# Minibinder variants against a Bacteroidota polyketide cyclase / dehydrase and lipid transport protein

The target is a polyketide cyclase / dehydrase and lipid transport protein from Bacteroidota, or one domain of it.

Target sequence: MVTYESEIKKINSNAENIFNKFVDLQNFNKLINNKLSEDQIKDIEFSEDSCSFSIEGFGRIGFRIIEKEPFKTIKFELRELPVQANAWIQLVEKAENDTRMKLTFKAEIPAMLKIMVDKKLKEGVNLAAEAIANAFNNSNL

Starting binder: SRNHFVYILIRFAARMVIEKLTPIIRKYAGPDAPPSLETARRVFRRDARDEAAGRPLPEGGLDDDD

Predicted complex (target, then binder):
Amino acid sequence: MVTYESEIKKINSNAENIFNKFVDLQNFNKLINNKLSEDQIKDIEFSEDSCSFSIEGFGRIGFRIIEKEPFKTIKFELRELPVQANAWIQLVEKAENDTRMKLTFKAEIPAMLKIMVDKKLKEGVNLAAEAIANAFNNSNL
Amino acid sequence: SRNHFVYILIRFAARMVIEKLTPIIRKYAGPDAPPSLETARRVFRRDARDEAAGRPLPEGGLDDDD
């Protein structure tokens, strides 16, 4: 098992607001149709606790929420990947408009492939966390 | 409500696959292999076998100058 953590990101909101936006998967369905051709994502399907989608030319993958610690942690099991993997979002509220977030990815990666992917996965996890924080902080909604 | 942040995660996963994982799959599986999930599973399965086999030490040859 190898673990990759983002840098800690500051989000200008409270933890309850952030958490609720991540766990409400079924309402996302209303927004997805205009994005199917972008980033080669197709056939996004949501259930109560899960999501699956097709990546053009690659295949279908997904995730399921397996643990929720209200306003603190959301844990995902990643599905259909070539390795066993989990991800989670951790939140620590410092003030009403100041919550710190860290994104973690953990996977069973064979040692030789680890050499090839290590830097890319660490950078990717951090970029994902940064994009989430920027979306919250730049949103006027 | 909106859950656009989950969409951000989905887009990042797709971009990571397309931009970062696909070149590794091709490098390891060869230029003629499709950069698909099935090929990725094969590459990861092969490397896991090599890790298990690449760790076996010669029973009499390893650090046994005790």

All structures and outcomes here are computed predictions, not laboratory measurements.

## p.Arg2Ile

With p.Arg2Ile, predicted affinity is essentially that of the starting binder, which remains the template. In the binder's N-terminal loop, Arg2 touches target Leu141, whereas isoleucine finds no lasting partner. That contact appears dispensable.

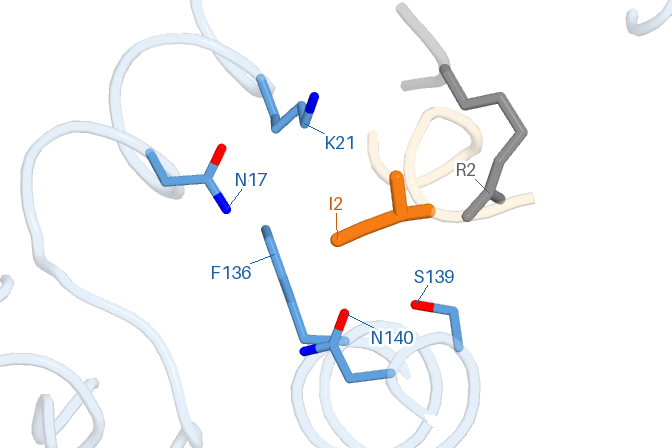
The p.Arg2Ile site, with the old side chain gray, the new one orange, and target residues including Lys21, Phe136 and Ser139 blue. These views use one predicted model apiece and draw its polar contacts as dashes; the text follows the consensus of the predictions, so the two can differ.

## p.Phe5Pro

Predicted binding is stronger with p.Phe5Pro, which becomes the template. At the start of binder helix 1, phenylalanine meets target Lys21, Phe22, Ala135 and Phe136; proline keeps the aromatic partners and adds target Leu141. Proline often suits a helix's first turn, so it may steady the backbone while still offering a nonpolar surface.

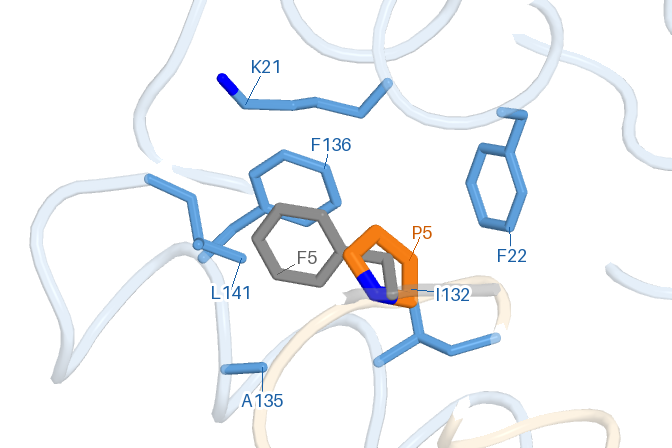
The p.Phe5Pro site with target Lys21, Phe22, Phe136 and Leu141.

## p.Arg41Leu

Predicted affinity decreases sharply with p.Arg41Leu. On binder helix 2, Arg41 forms a salt bridge with target Glu80 and hydrogen-bonds to its backbone. Leucine can do neither, and rests against target Pro82, Val83 and Pro110. The backbone hydrogen bond between binder Leu37 and target Phe58 also disappears, suggesting that the arginine positions this end of the helix.

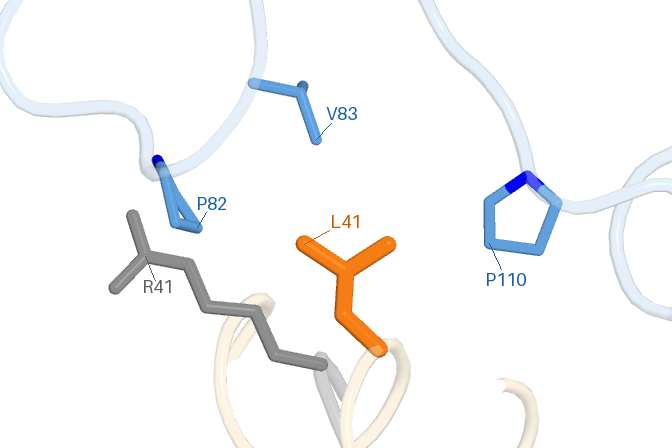
Overlay for p.Arg41Leu near target Pro82, Val83 and Pro110.

## p.Lys20Leu

The p.Lys20Leu change is computed to be favorable and is carried forward. On binder helix 1, Lys20 lies against target Lys120, while leucine reaches target Ile109 and Leu121. The gain plausibly comes from exchanging a meeting of like charges for hydrophobic packing.

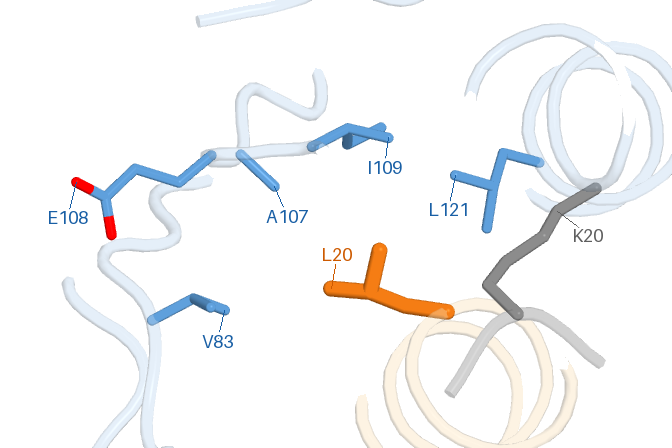
Overlay for p.Lys20Leu near target Val83, Ile109 and Leu121.

## p.Tyr7Phe + p.Ala14Ser

Together, p.Tyr7Phe + p.Ala14Ser leave predicted binding about level, and neither is kept. In binder helix 1, position 7 trades target Phe28 and Ile44 for the similarly nonpolar Ile32 and Leu36. Binder Ser14 touches target Ile55, just as alanine does.

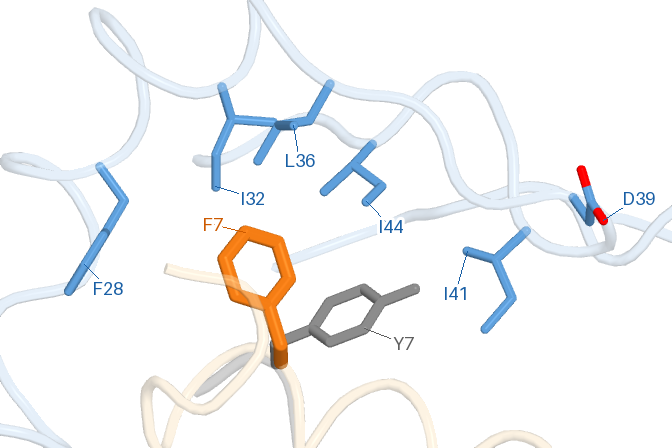
The p.Tyr7Phe site with target Phe28, Ile32, Leu36 and Ile44.

## p.Leu37Phe

The p.Leu37Phe variant is predicted to bind worse. At the start of binder helix 2, phenylalanine preserves leucine's contact and backbone hydrogen bond with target Phe58, and extends to target Gly59 and Ile61. However, binder Leu9, Ile10 and Phe12 lose hydrophobic contacts, so the larger ring may disturb how helix 1 sits.

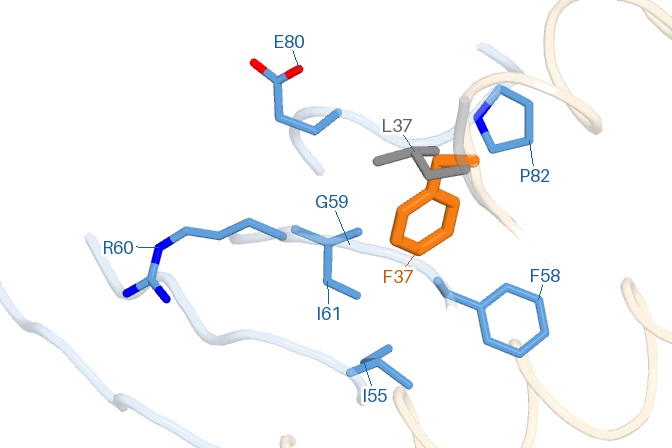
The p.Leu37Phe site with target Phe58, Gly59 and Ile61.

## p.Val17Glu + p.Glu19Gln

The pair p.Val17Glu + p.Glu19Gln is expected to hurt. Both binder helix 1 positions keep their neighbors: target Phe58, Ile61 and Leu81 for position 17, and target Lys120 for position 19. Placing a carboxylate among nonpolar groups could be costly, as could removing one beside a lysine; this variant cannot separate the effects.

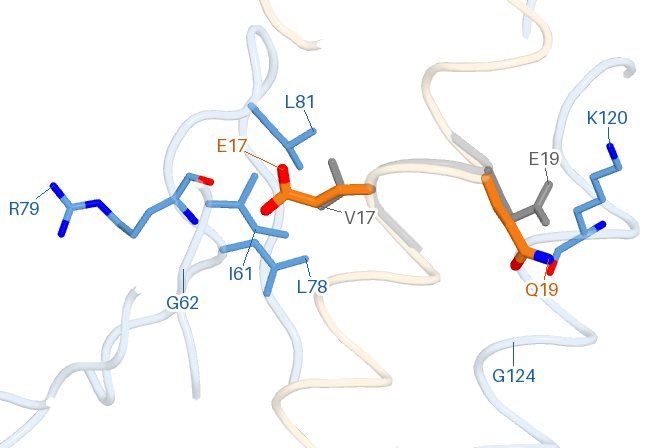
The p.Val17Glu + p.Glu19Gln sites with target Ile61, Leu81 and Lys120.

## p.Val17Phe

With p.Val17Phe, predicted binding is weaker. The ring retains valine's target partners, Phe58, Ile61 and Leu81, and adds Leu78 and Arg79. The wider reach brings no benefit, perhaps because the site is already well filled by valine.

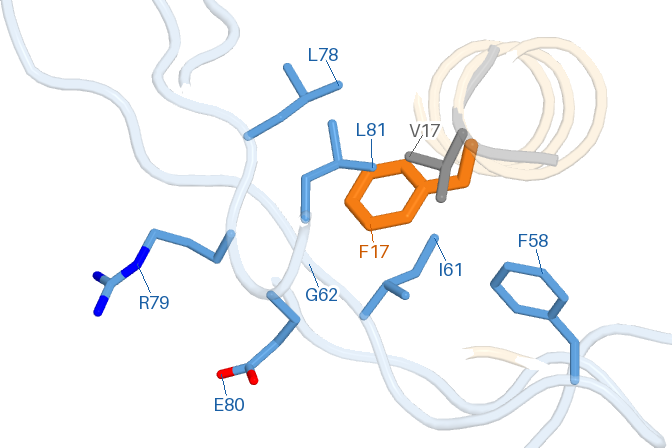
The p.Val17Phe site with target Phe58, Ile61, Leu78 and Leu81.

## p.Leu20Arg

The p.Leu20Arg change is computed to be unfavorable. Arginine gives up leucine's contacts with target Ile109 and Leu121 and brings a positive charge close to target Lys120. Both lysine and arginine trail leucine here, consistent with charge repulsion, poorer hydrophobic packing or both.

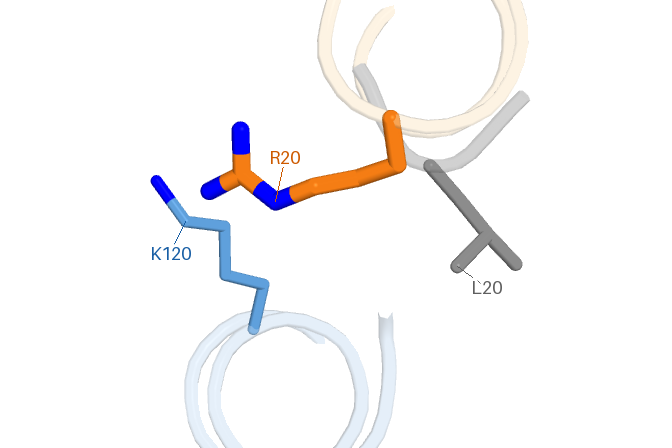
Overlay for p.Leu20Arg near target Lys120.

## p.Val17Leu

Predicted affinity decreases with p.Val17Leu. Leucine keeps target Ile61 and Leu81 but exchanges Phe58 for Leu78, and binder Ile18 and Leu20 part from target Ile55 and Leu121, respectively. Every replacement tried here is longer than valine, which suggests a limit on size.

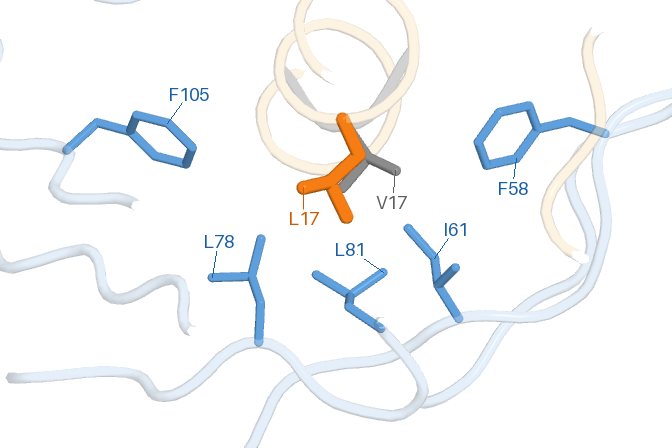
The p.Val17Leu site with target Phe58, Ile61, Leu78 and Leu81.

## p.Leu9Met

Predicted affinity hardly moves with p.Leu9Met, so leucine stays. From binder helix 1, both side chains reach target Phe22, Phe76 and Ile89, and methionine adds Phe63. This largely aromatic pocket seems to accept either nonpolar shape.

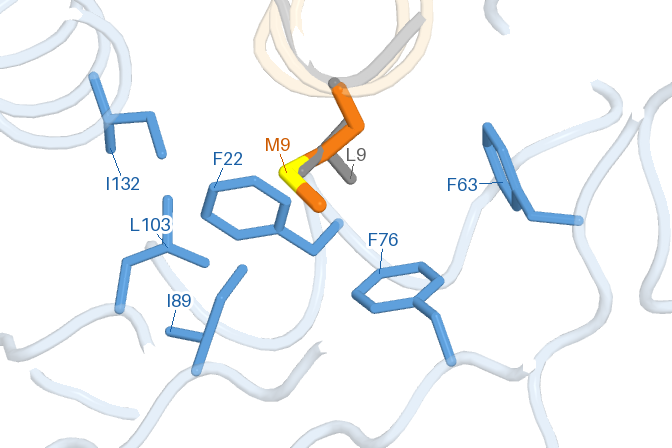
The p.Leu9Met site with target Phe22, Phe63, Phe76 and Ile89.

## p.Phe44Val

The p.Phe44Val variant is predicted to bind about as well as the template and is not adopted. On binder helix 2, phenylalanine covers target Pro82 and Val83, while valine reaches only Pro82. A smaller hydrophobic group apparently suffices.

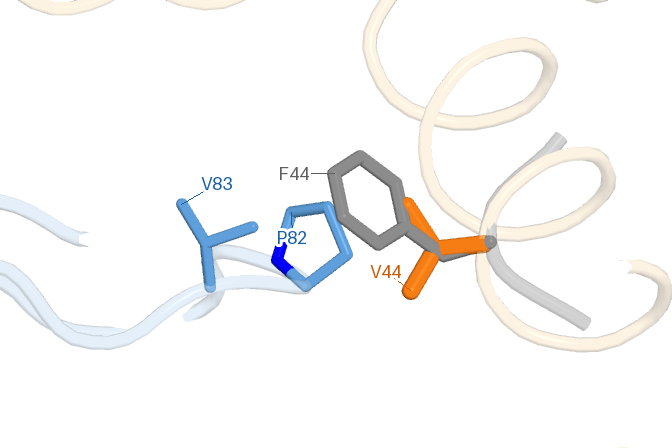
The p.Phe44Val site with target Pro82 and Val83.

## p.His4Tyr + p.Glu19Tyr

The combination p.His4Tyr + p.Glu19Tyr is computed to be neutral, and the template stands. In the binder's first loop, position 4 keeps target Phe28 and adds Leu31; on helix 1, position 19 keeps target Lys120 and adds Gly124. Losses elsewhere, including binder Arg15's salt bridge to target Glu123, may offset these additions.

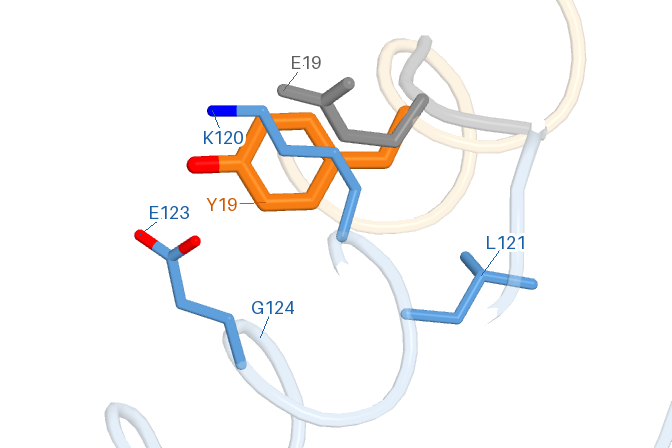
The p.Glu19Tyr site with target Lys120, Glu123 and Gly124.

## p.Pro23Tyr

Predicted binding is much weaker with p.Pro23Tyr. Within binder helix 1, proline touches target Met116 and Val117, and tyrosine keeps both while adding target Lys120. These contacts do not explain the drop. One possibility is that proline bends the helix in a way that suits the target.

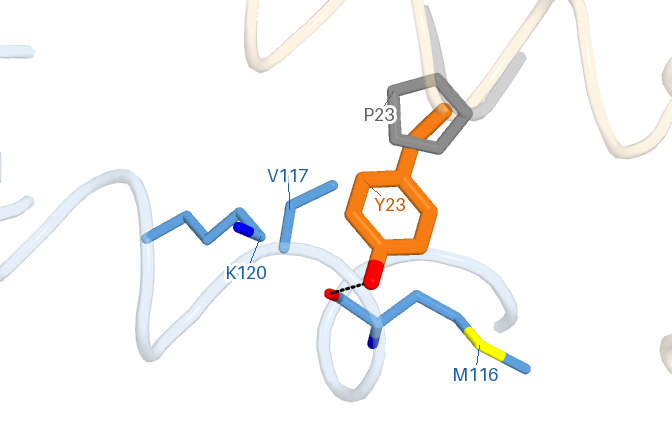
The p.Pro23Tyr site with target Met116, Val117 and Lys120.

## p.Ser36Phe

The p.Ser36Phe change is expected to hurt badly. In the loop before binder helix 2, serine only grazes target Gly57 and Phe58, whereas phenylalanine leans on Phe58 and forms a backbone hydrogen bond with it. Binder Lys27 and Tyr28 meanwhile lose target Leu113, so the added bulk may displace the end of helix 1.

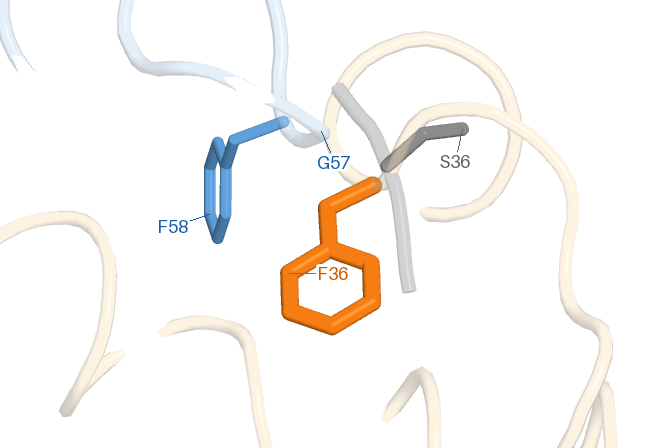
The p.Ser36Phe site with target Gly57 and Phe58.

## p.Arg2His

There is little predicted effect from p.Arg2His, and arginine stays. Binder Arg2 forms a salt bridge with target Glu38 in this template, while histidine merely brushes target Ser37. Binder Arg11 takes over the bridge, which may compensate.

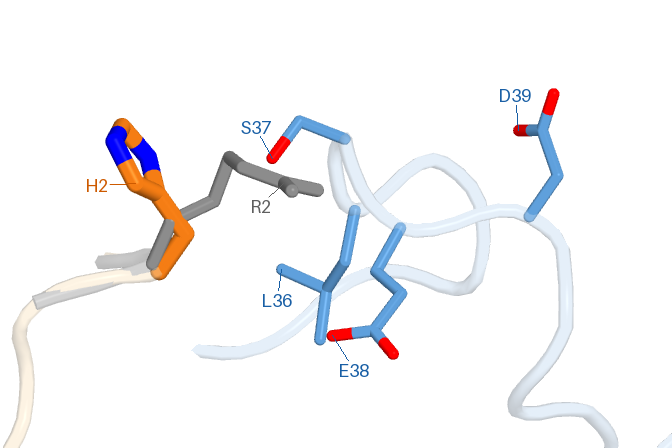
The p.Arg2His site with target Ser37 and Glu38.

## p.His4Asn

With p.His4Asn, predicted binding is comparable and the template is unchanged. Histidine and asparagine both lie against target Phe28, so this binder loop position does not appear to need a ring.

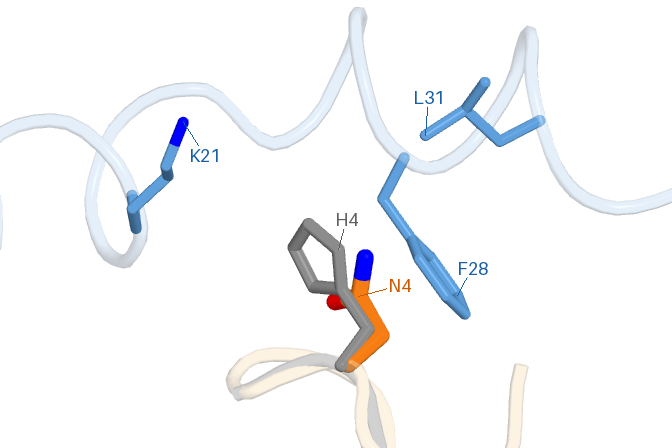
The p.His4Asn site with target Lys21, Phe28 and Leu31.

## p.Asp47Ala + p.Asp50Ala

Predicted affinity increases with p.Asp47Ala + p.Asp50Ala, and both enter the template. Neither aspartate on binder helix 2 has a persistent partner in the preceding template. Ala47 now meets target Pro110 and Leu113, and Ala50 meets target Met112. Alanine favors helices and probably suits this nonpolar patch better than a carboxylate, though neither change can be credited alone.

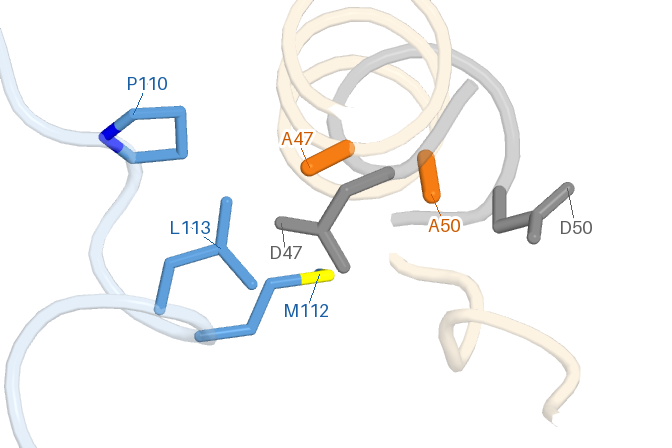
Overlay for p.Asp47Ala + p.Asp50Ala near target Pro110, Met112 and Leu113.

## p.Tyr7Ile

The p.Tyr7Ile change is expected to make little difference and is not kept. Isoleucine retains target Phe28 and Leu36, but lacks tyrosine's contacts with target Glu38 and Ile44 and its hydrogen bond to the Leu36 backbone. Nonpolar bulk seems sufficient at this binder position.

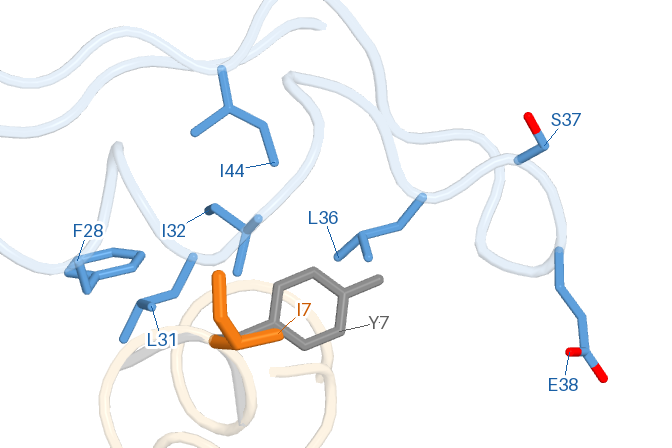
The p.Tyr7Ile site with target Phe28, Leu36, Glu38 and Ile44.

## p.Phe5Pro + p.Lys20Leu + p.Asp47Ala + p.Asp50Ala

The best design of the series carries these four changes. It is predicted to bind far better than the starting binder, and its interface is modelled with confidence.

Final binder: SRNHPVYILIRFAARMVIELLTPIIRKYAGPDAPPSLETARRVFRRAARAEAAGRPLPEGGLDDDD

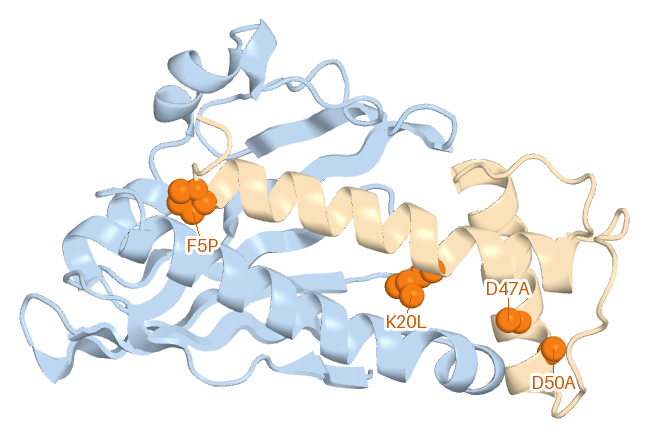
The final complex, with the target pale blue, the binder pale orange and the side chains that differ from the start as orange spheres.

## What the predictions favor for this target

The predictions favor a long hydrophobic face on binder helix 1, running through Val6, Leu9, Ile10, Phe12, Val17 and Leu20. Along this helix they prefer proline at 5, compact valine at 17, leucine over a positive charge at 20, and proline over tyrosine at 23.

On binder helix 2, they favor Leu37 against target Phe58 and Arg41 paired with target Glu80. Alanines at binder positions 47 and 50, taken together, suit the nonpolar patch of target Pro110, Met112 and Leu113.

Binder positions 2 and 4 tolerate varied side chains, and 7, 9 and 44 accept the other hydrophobic residues tried. The predictions argue against losing the Arg41 salt bridge, placing a positive side chain at 20 beside target Lys120, or adding bulk at binder positions 17, 23, 36 and 37, where an aromatic ring touches more of the target yet weakens predicted binding.